# Side-chain swaps in a nanobody against a YybH family protein

Target, a YybH family protein from Alphaproteobacteria: MNAAQTPEELHQDLARAYGARDLDGLLALFEADATLVLQPGAFARGSGEIRTALAGFLQLGGVMAVETIEVVPAGDCALTRTFWSIAEAGETKLSAHGVEILHKGEDGRWRFLLDHPFGGDEQARP

Starting nanobody, numbered sequentially along the chain: QVQLQESGGGLVQAGGSLRLSCAASGSIYSGHIMGWYRQAPGKEREFVAAITFEGSTKYADSVKGRFTISRDNAKNTVYLQMNSLKPEDTAVYYCAVKFVFSPDYGYWGQGTQVTVSS

Structure prediction before any mutation:
């Protein structure tokens, strides 16, 4: 049984579940009604769509690392910023700055309510 | 919507070189993989090379040492430098984009013909 989770521990659980290829474990880190941003104008909403997106993410392989940059609490929610990467054989395949809204449930555990894995990156303007 | 435009195909003698380009237009996050696939007449489309936004590359065994994929992130353009071309490299070459959170390749180009004469 896990102790009460922090936002930082949620980020570490994400990296661990990725490394274990644990799709169910990854999905469990999201609220049932969560939103995952995929690309501009494209979102995965709710467990079914998020599961499909996470399955695609796992196809990258490699090892994930997640660094918590900032946690800004707001009641039972928090805004967080992260830097995450996926590496294979010592070579970084991808990295990005994420922005997230987390929600602390009645069980005391933090989950993603909204996850924008690229929300902290500089984006091309129209 | 992302649109992909290939260029640089043509007719070349065996042993020659060609450089393909694929320009992506539209909004795109850094979390994507761009790649080249090819399809010869009567054959299934096959993987050639891929590159991530960070520049990590992967190649089919049949092209390693002869083909080099690269990219210009400012232009959202990938290049395929094809050296030491062989008749068996003759195919339509397609550019494609896979977003890391998508289960499938999302966008494909129209293709560009590469013909290698003996």
């Amino acid at each position: 049984m896990n102790a009460a989770q922090t936002p930082e521990e949620l980020h570490q659980d994400l990296a661990r579940a990725y490394g274990a290829r644990d799709l169910d474990g990854l999905l469990a880190l999201f609220e049932a009604d969560a939103t995952l941003v995929l690309q501009p104008g494209a979102f995965a909403r709710g467990s079914g769509e998020i599961r499909t997106a996470l399955a695609g993410f796992l196809q990258l392989g490699g090892v994930m690392a997640v660094e918590t940059i900032e946690v800004v609490p707001a009641g039972d929610c928090a805004l967080t910023r992260t830097f995450w990467s996926i590496a294979e054989a010592g070579e970084t395949k991808l990295s990005a700055h994420g922005v997230e809204i987390l929600h602390k449930g009645e069980d005391g555990r933090w989950r993603f309510l909204l996850d924008h894995p690229f929300g902290g990156d500089e984006q091309a303007r129209p | 919507q992302v649109q992909l435009q290939e260029s640089g195909g043509g007719l070349v003698q065996a042993g020659g070189s060609l450089r393909l380009s694929c320009a992506a237009s539209g909004s795109i996050y850094s979390g994507h993989i761009m790649g080249w696939y090819r399809q010869a007449p009567g054959k299934e489309r096959e993987f050639v090379a891929a590159i991530t936004f960070e520049g990590s590359t992967k190649y089919a065994d049949s092209v390693k040492g002869r083909f080099t994929i690269s990219r210009d992130n400012a232009k959202n353009t990938v290049y395929l430098q094809m050296n030491s071309l062989k008749p068996e490299d003759t195919a339509v070459y397609y550019c494609a984009v896979k977003f890391v959170f998508s289960p499938d390749y999302g966008y494909w180009g129209q293709g560009t013909q590469v013909t290698v004469s003996s």

All structures and outcomes here were computational predictions, and no affinity was measured.

## 1. I28T + S56G

For I28T + S56G, predicted affinity fell relative to the starting design. In CDR2, glycine removed the side chain that had rested against target K93. In CDR1, I28 had grazed target P40, whereas threonine made no lasting contact, and neighbouring S27 and Y29 also lost some packing. Either swap could have been responsible, and neither was kept.

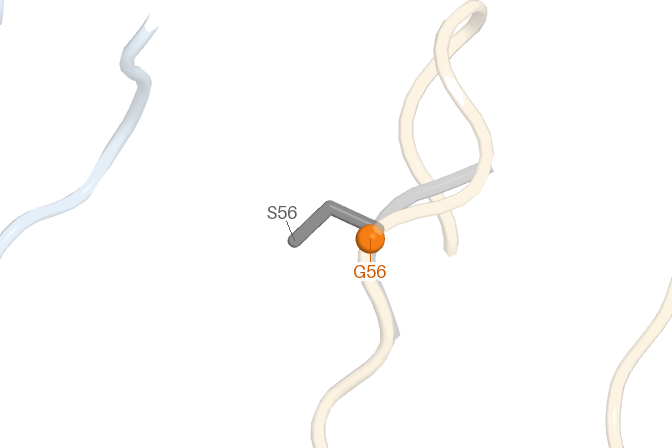
S56G, with the old binder overlaid on the new pose, the old side chain gray and the new residue orange; target residues, blue in close-ups, are too distant to appear. The close-ups each come from a single predicted structure, whose polar contacts are dashed; a bond that most other predictions lack is treated as absent in the text.

## 2. F99N + Y107N

F99N + Y107N yielded a binder predicted to grip the target more firmly. In CDR3, F99 had leaned against target Q39, while asparagine hydrogen-bonded to it, a natural pairing of amides. Binder H32 also gained a bond to Q39, and Y29 one to the backbone of target L38, although some CDR1 packing was lost. Position 107 stayed clear of the target, making N99 the likelier contributor. This variant became the working design.

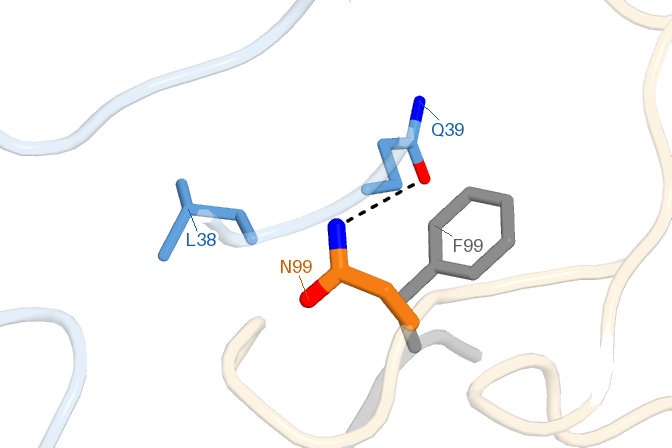
F99N beside target L38 and Q39.

## 3. Y29L + N99S

Y29L + N99S was predicted to reduce affinity sharply compared with the working design. Leucine still met target Q39 and P40 but lacked the tyrosine's contact with F118 and its hydrogen bond to the L38 backbone. Serine at 99, apparently too short to bond with Q39, only brushed L38. Both swaps were discarded.

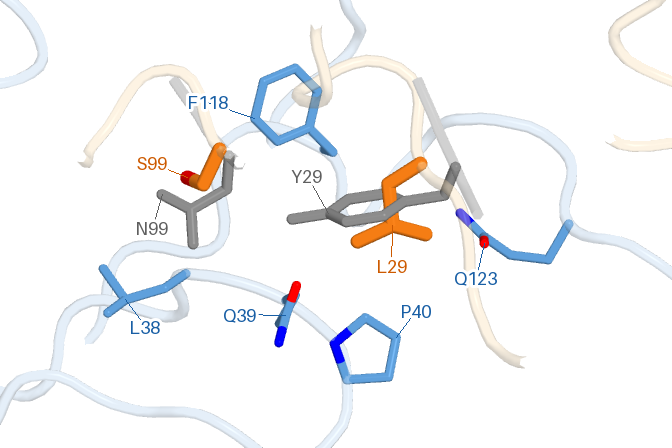
Y29L and N99S with target L38, Q39, P40, F118 and Q123.

## 4. Y29T + S102N

In the model, Y29T + S102N performed on par with the working design. Threonine retained only target P40 among the tyrosine's partners, and binder S27 regained contact with that proline. In CDR3, N102 lost the serine's faint touch on target G56. The tyrosine thus seemed dispensable here, hinting that N99S had mattered in variant 3. The working design was unchanged.

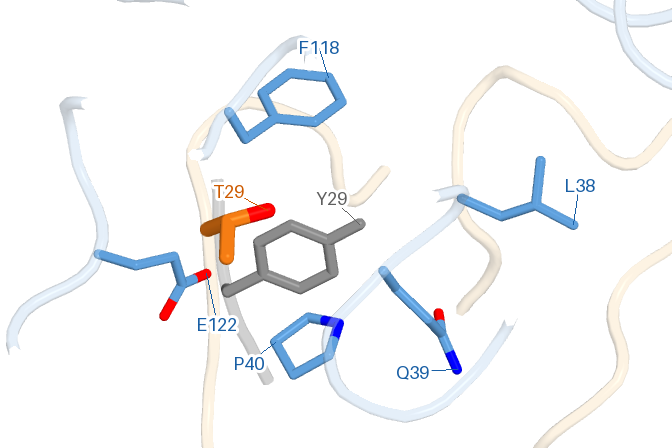
Y29T near target L38, Q39, P40, F118 and E122.

## 5. S30R + P103L

When S30R + P103L was introduced, predicted binding improved. S30 had hydrogen-bonded to target D121; the longer arginine instead bonded to the S95 backbone and lay against A96 and F118. Leucine turned the proline's glancing contacts into packing against target helix residues A55 and G56, whose small size leaves room for a hydrophobic side chain.

Additional hydrogen bonds joined binder E54 to the S95 backbone, K98 to target Q59, and N99 to the L38 backbone. Both swaps entered the working design, their separate shares unknown.

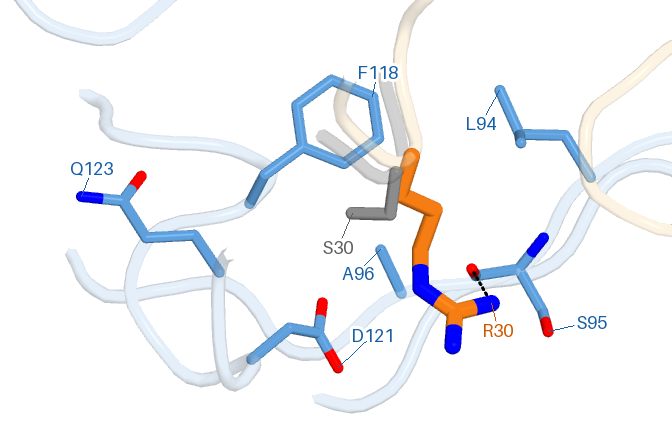
S30R with target L94, S95, A96, F118, D121 and Q123.

## 6. S56V + F101Y

Bottom line on S56V + F101Y: much poorer predicted binding. Valine stayed against target K93 but could not reproduce the serine's hydrogen bond to E91. In CDR3, tyrosine occupied the same pocket as F101, formed by target L36, L38, A53, F57 and P117, where its hydroxyl may have been costly to bury. Binder K98 lost its bond to Q59, and N99 its bond to the L38 backbone. The pair was dropped.

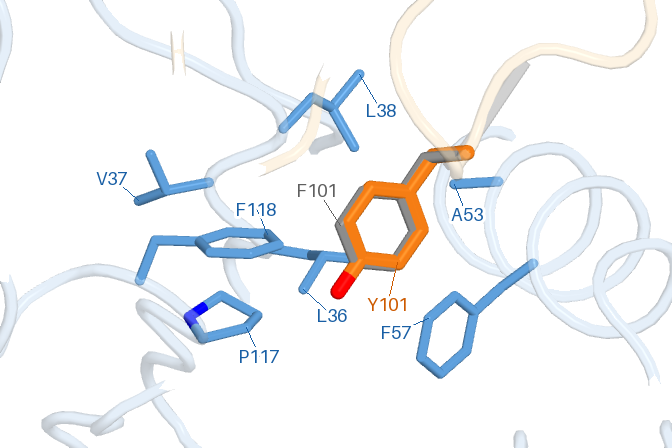
F101Y among target L36, V37, L38, A53, F57, P117 and F118.

## 7. G31D + L103A

For G31D + L103A, computed affinity dropped below that of the working design. Aspartate made fuller contact with target F118 than glycine had, but placed a charge beside a nonpolar ring. Alanine gave up the leucine's packing on the target helix, merely skimming G56 and Q59. Either effect could have hurt, and neither swap was retained.

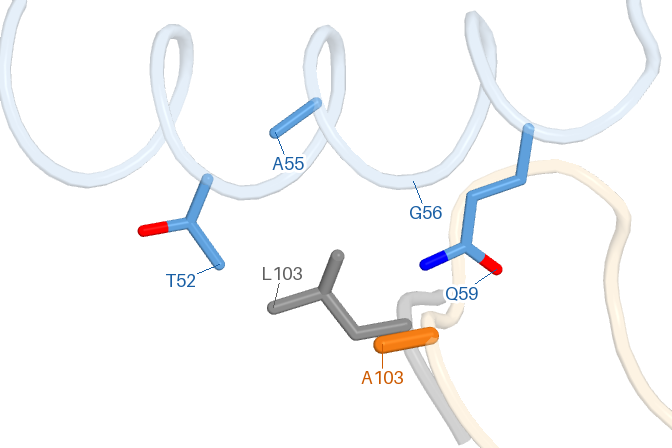
L103A opposite target T52, A55, G56 and Q59.

## 8. Y29V + R30L

Y29V + R30L gave a binder expected to hold the target less firmly. Valine left target F118 and only grazed Q39 and P40. Leucine at 30 touched F118 and D121, but its hydrocarbon side chain could not replace the arginine's bond to the S95 backbone. Since a small residue at 29 had been tolerated in variant 4, suspicion fell more on R30L. Both were set aside.

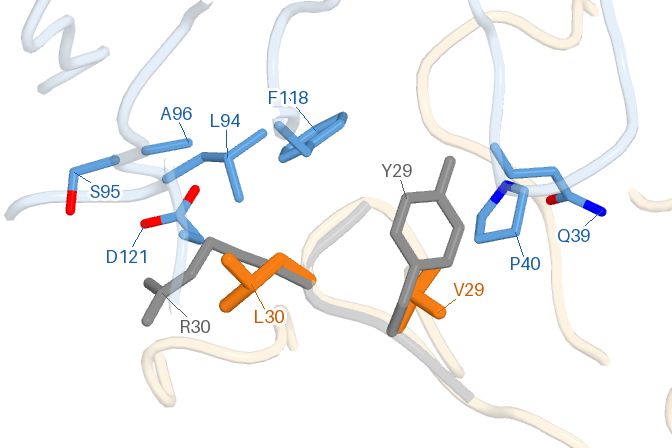
Y29V and R30L with target Q39, P40, L94, S95, A96, F118 and D121.

## 9. R30Y + V100Q

R30Y + V100Q was predicted to lower affinity substantially. Tyrosine lay against target F118 and D121, and the bonds from binder positions 30 and 54 to the S95 backbone disappeared. Glutamine kept the valine's hydrophobic neighbours, target F57, L94 and F118, but lost the backbone-to-backbone hydrogen bond with F57. A polar amide probably suited that patch poorly. The working design stood.

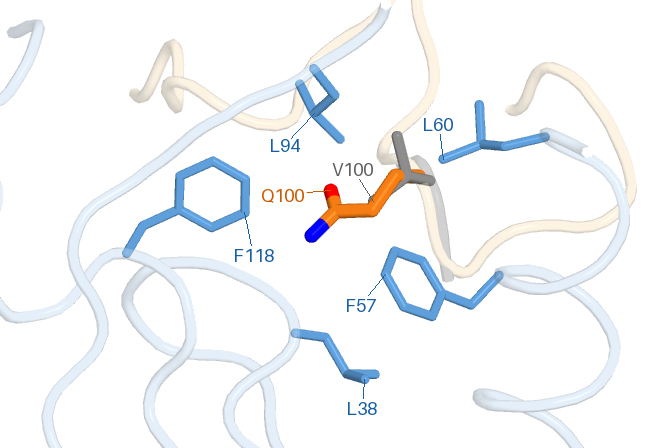
V100Q with target L38, F57, L60, L94 and F118.

## 10. R30F + N99F

Against the target, R30F + N99F performed far worse in the model than the working design. F30 touched target F118, D121 and Q123 instead of bonding to S95. F99, the starting residue restored, sat against L38 and Q39 without the asparagine's bonds to them. At both sites, nonpolar contact appeared a poor substitute for hydrogen bonding, and the variant was rejected.

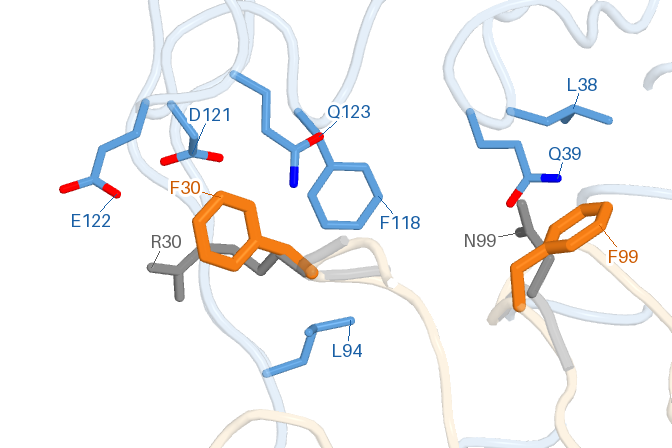
R30F and N99F with target L38, Q39, L94, F118, D121, E122 and Q123.

## 11. R30S + L103H

With R30S + L103H, predicted binding weakened. Serine recovered its original bond to target D121 but did not reach S95. Histidine preserved contact with target A55 and G56 and added a bond to Q59. However, the supporting bonds that binder E54, K98 and N99 had gained in variant 5 all vanished, which may have outweighed the new ones. Neither swap went forward.

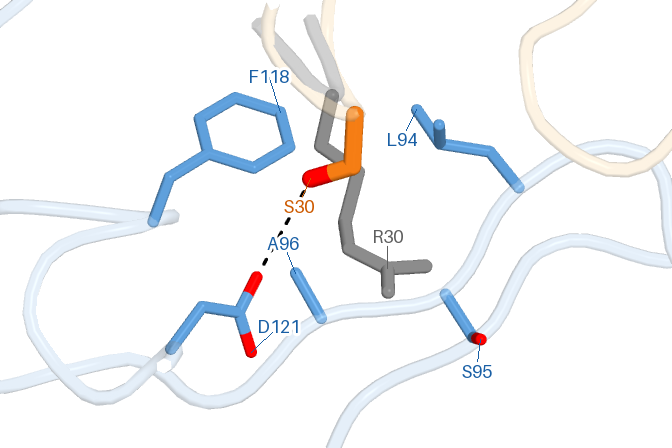
R30S near target L94, S95, A96, F118 and D121.

## 12. I33M + F101Y

Bottom line on I33M + F101Y: weaker computed binding. Position 33 in CDR1 only brushed target L60 with either side chain. Tyrosine again kept the pocket contacts of F101, and again the bonds from binder K98 to target Q59 and from N99 to the L38 backbone were lost. This echo of variant 6 suggested that the hydroxyl disturbed the seating of CDR3. The pair was not adopted.

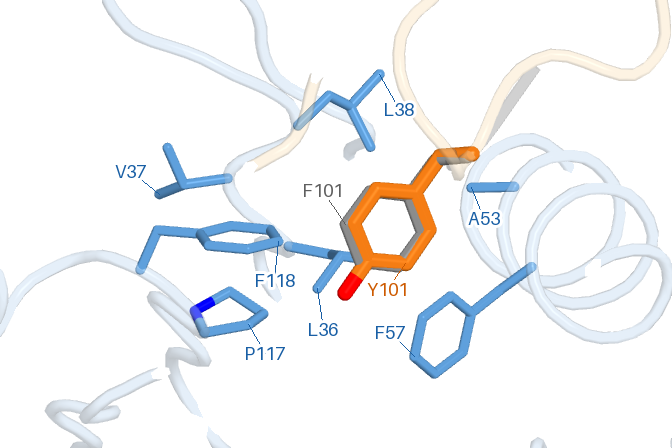
F101Y surrounded by target L36, V37, L38, A53, F57, P117 and F118.

## 13. E54N + L103Y

For E54N + L103Y, predicted affinity stayed about level. In CDR2, asparagine lost contact with target T92 and K93 but remained against L94 and bonded to both the backbone and side chain of S95, so the negative charge seemed optional. Tyrosine covered target A55 and G56, as leucine had, and extended to Q59, which lost its bond to binder K98. The working design was retained.

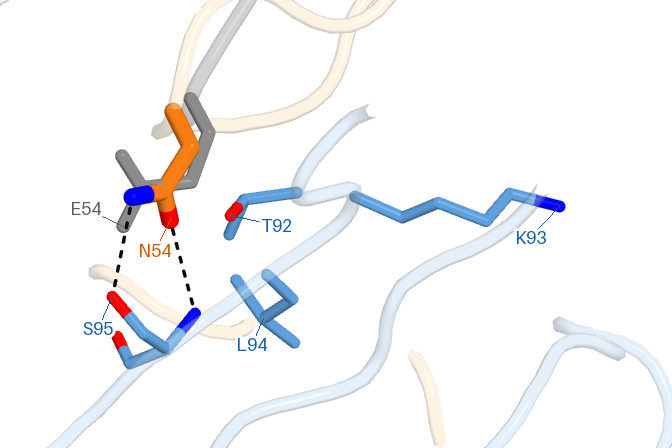
E54N along target T92, K93, L94 and S95.

## 14. G31S + S56A

G31S + S56A produced a binder predicted to grip more firmly than the working design. Serine turned the glycine's slight touch on target F118 into real packing, without the charge that aspartate had brought. Alanine stayed against target K93 while giving up the bond to E91, which therefore appeared unnecessary. The credit could not be divided, and both swaps joined the working design.

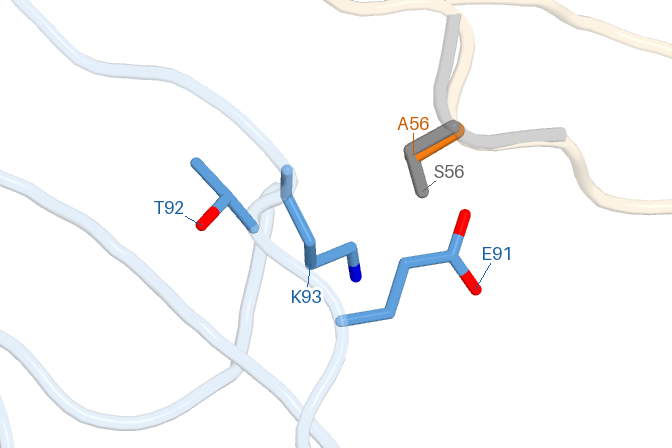
S56A beside target E91, T92 and K93.

## 15. R30N + K98S

R30N + K98S was predicted to cut affinity heavily. Asparagine kept contact with target F118 but not the arginine's bond to the S95 backbone. Serine at 98, in CDR3, lost the lysine's bond to target Q59 and found no other partner. Binder E54 also lost its bond to the S95 backbone. Both replacements were polar but probably lacked the reach, and both were discarded.

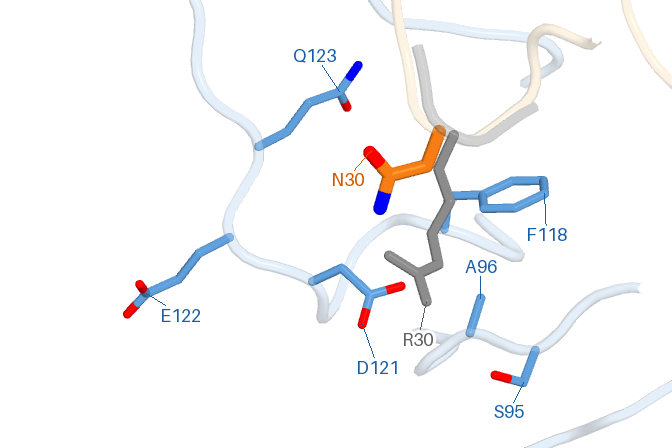
R30N with target S95, A96, F118, D121, E122 and Q123.

## 16. G55P + S102K

G55P + S102K performed about as well as the working design in the model. Proline in CDR2 only skimmed target E91 and T92, much as glycine had skimmed E91. Lysine, like the serine before it, stayed at the fringe of target G56 and Q59, and also brushed L38. Extra packing by binder N99 and F101 brought no clear benefit, and the swaps were not carried forward.

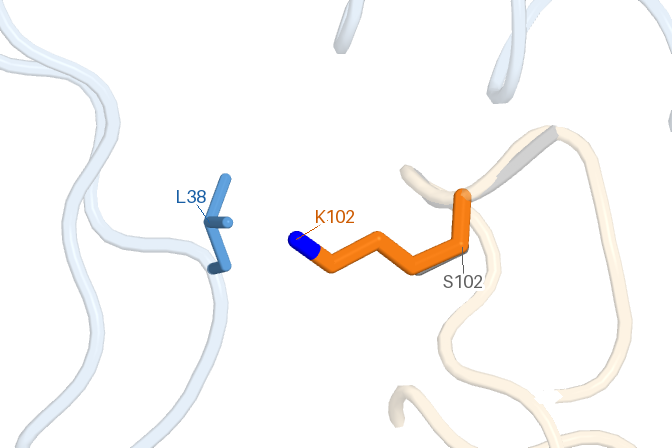
S102K near target L38.

## 17. F101I + S102N

When F101I + S102N was introduced, predicted binding weakened greatly. Isoleucine touched target L36, L38, P117 and F118 but lost the ring's contacts with helix residues A53 and F57. N102 made only fleeting contacts, and binder K98 lost its bond to target Q59. Because S102N had been tolerated in variant 4, poor filling of the pocket was the likelier cause. The working design was kept.

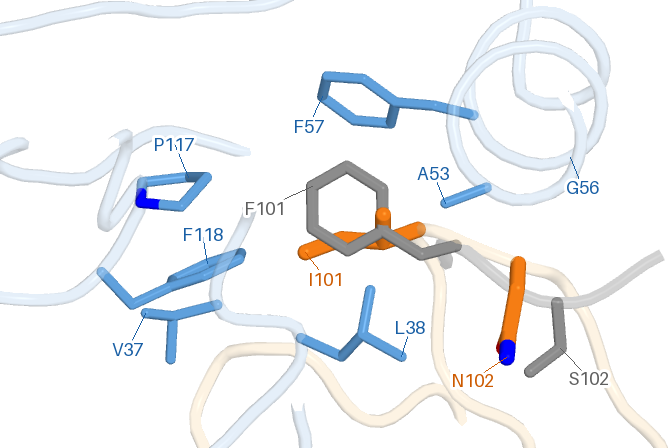
F101I and S102N with target V37, L38, A53, G56, F57, P117 and F118.

## 18. A56Q + F101A

Bottom line on A56Q + F101A: poorer predicted binding. Glutamine rested against target K93, as alanine had, and found no new partner. A101 kept target A53 and F57 but lost L36, L38 and P117, presumably leaving much of the pocket empty. The contacts did not explain why this loss was milder than with isoleucine. Neither swap was kept.

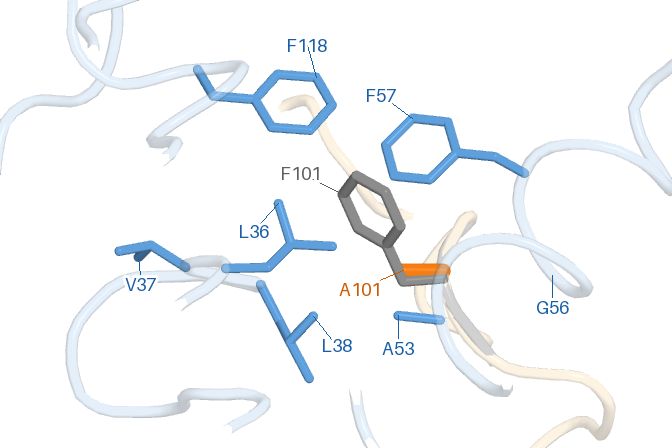
F101A with target L36, V37, L38, A53, G56, F57 and F118.

## What the predictions favored for this target

The best design was variant 14, carrying S30R + G31S + S56A + F99N + P103L + Y107N. It was predicted to bind far better than the start, with a confidently modelled interface.

Final sequence: QVQLQESGGGLVQAGGSLRLSCAASGSIYRSHIMGWYRQAPGKEREFVAAITFEGATKYADSVKGRFTISRDNAKNTVYLQMNSLKPEDTAVYYCAVKNVFSLDYGNWGQGTQVTVSS

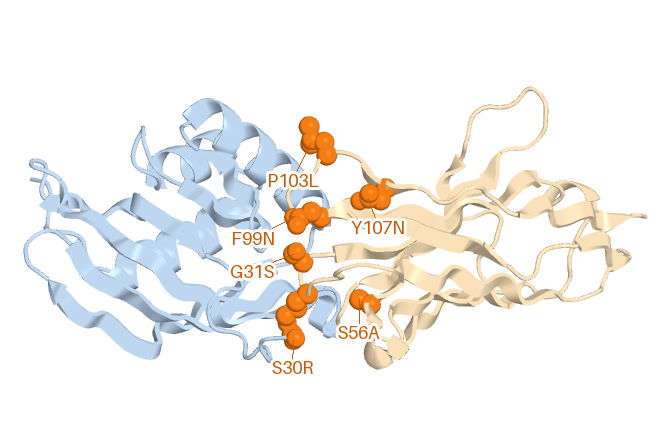
The whole final complex, with the target pale blue, the binder pale orange and side chains differing from the start as orange spheres.

Because swaps came in pairs, preferences at single positions remained inferences. The predictions favored a hydrophobic core in CDR3: F101 in the pocket of target L36, L38, A53, F57 and P117, and V100 against F57 and F118, with a backbone bond to F57. Beside it, a sizeable side chain at binder position 103, leucine or possibly tyrosine, covered target A55 and G56.

Around this core, the predictions favored polar groups with the right reach. Binder N99 bonded to target Q39 and the L38 backbone, H32 to Q39, K98 to Q59, and R30 to the S95 backbone. Along the same target strand, binder T52 bonded to the K93 backbone, and glutamate or asparagine at 54 to S95. Small, uncharged side chains suited binder positions 31 and 56, against target F118 and K93 respectively, while positions 55 and 102 appeared permissive.

The predictions argued against replacing R30 or F101, since every variant that did so fared worse. They also disfavored serine or phenylalanine at binder position 99, glutamine at 100, and shortening K98 or L103.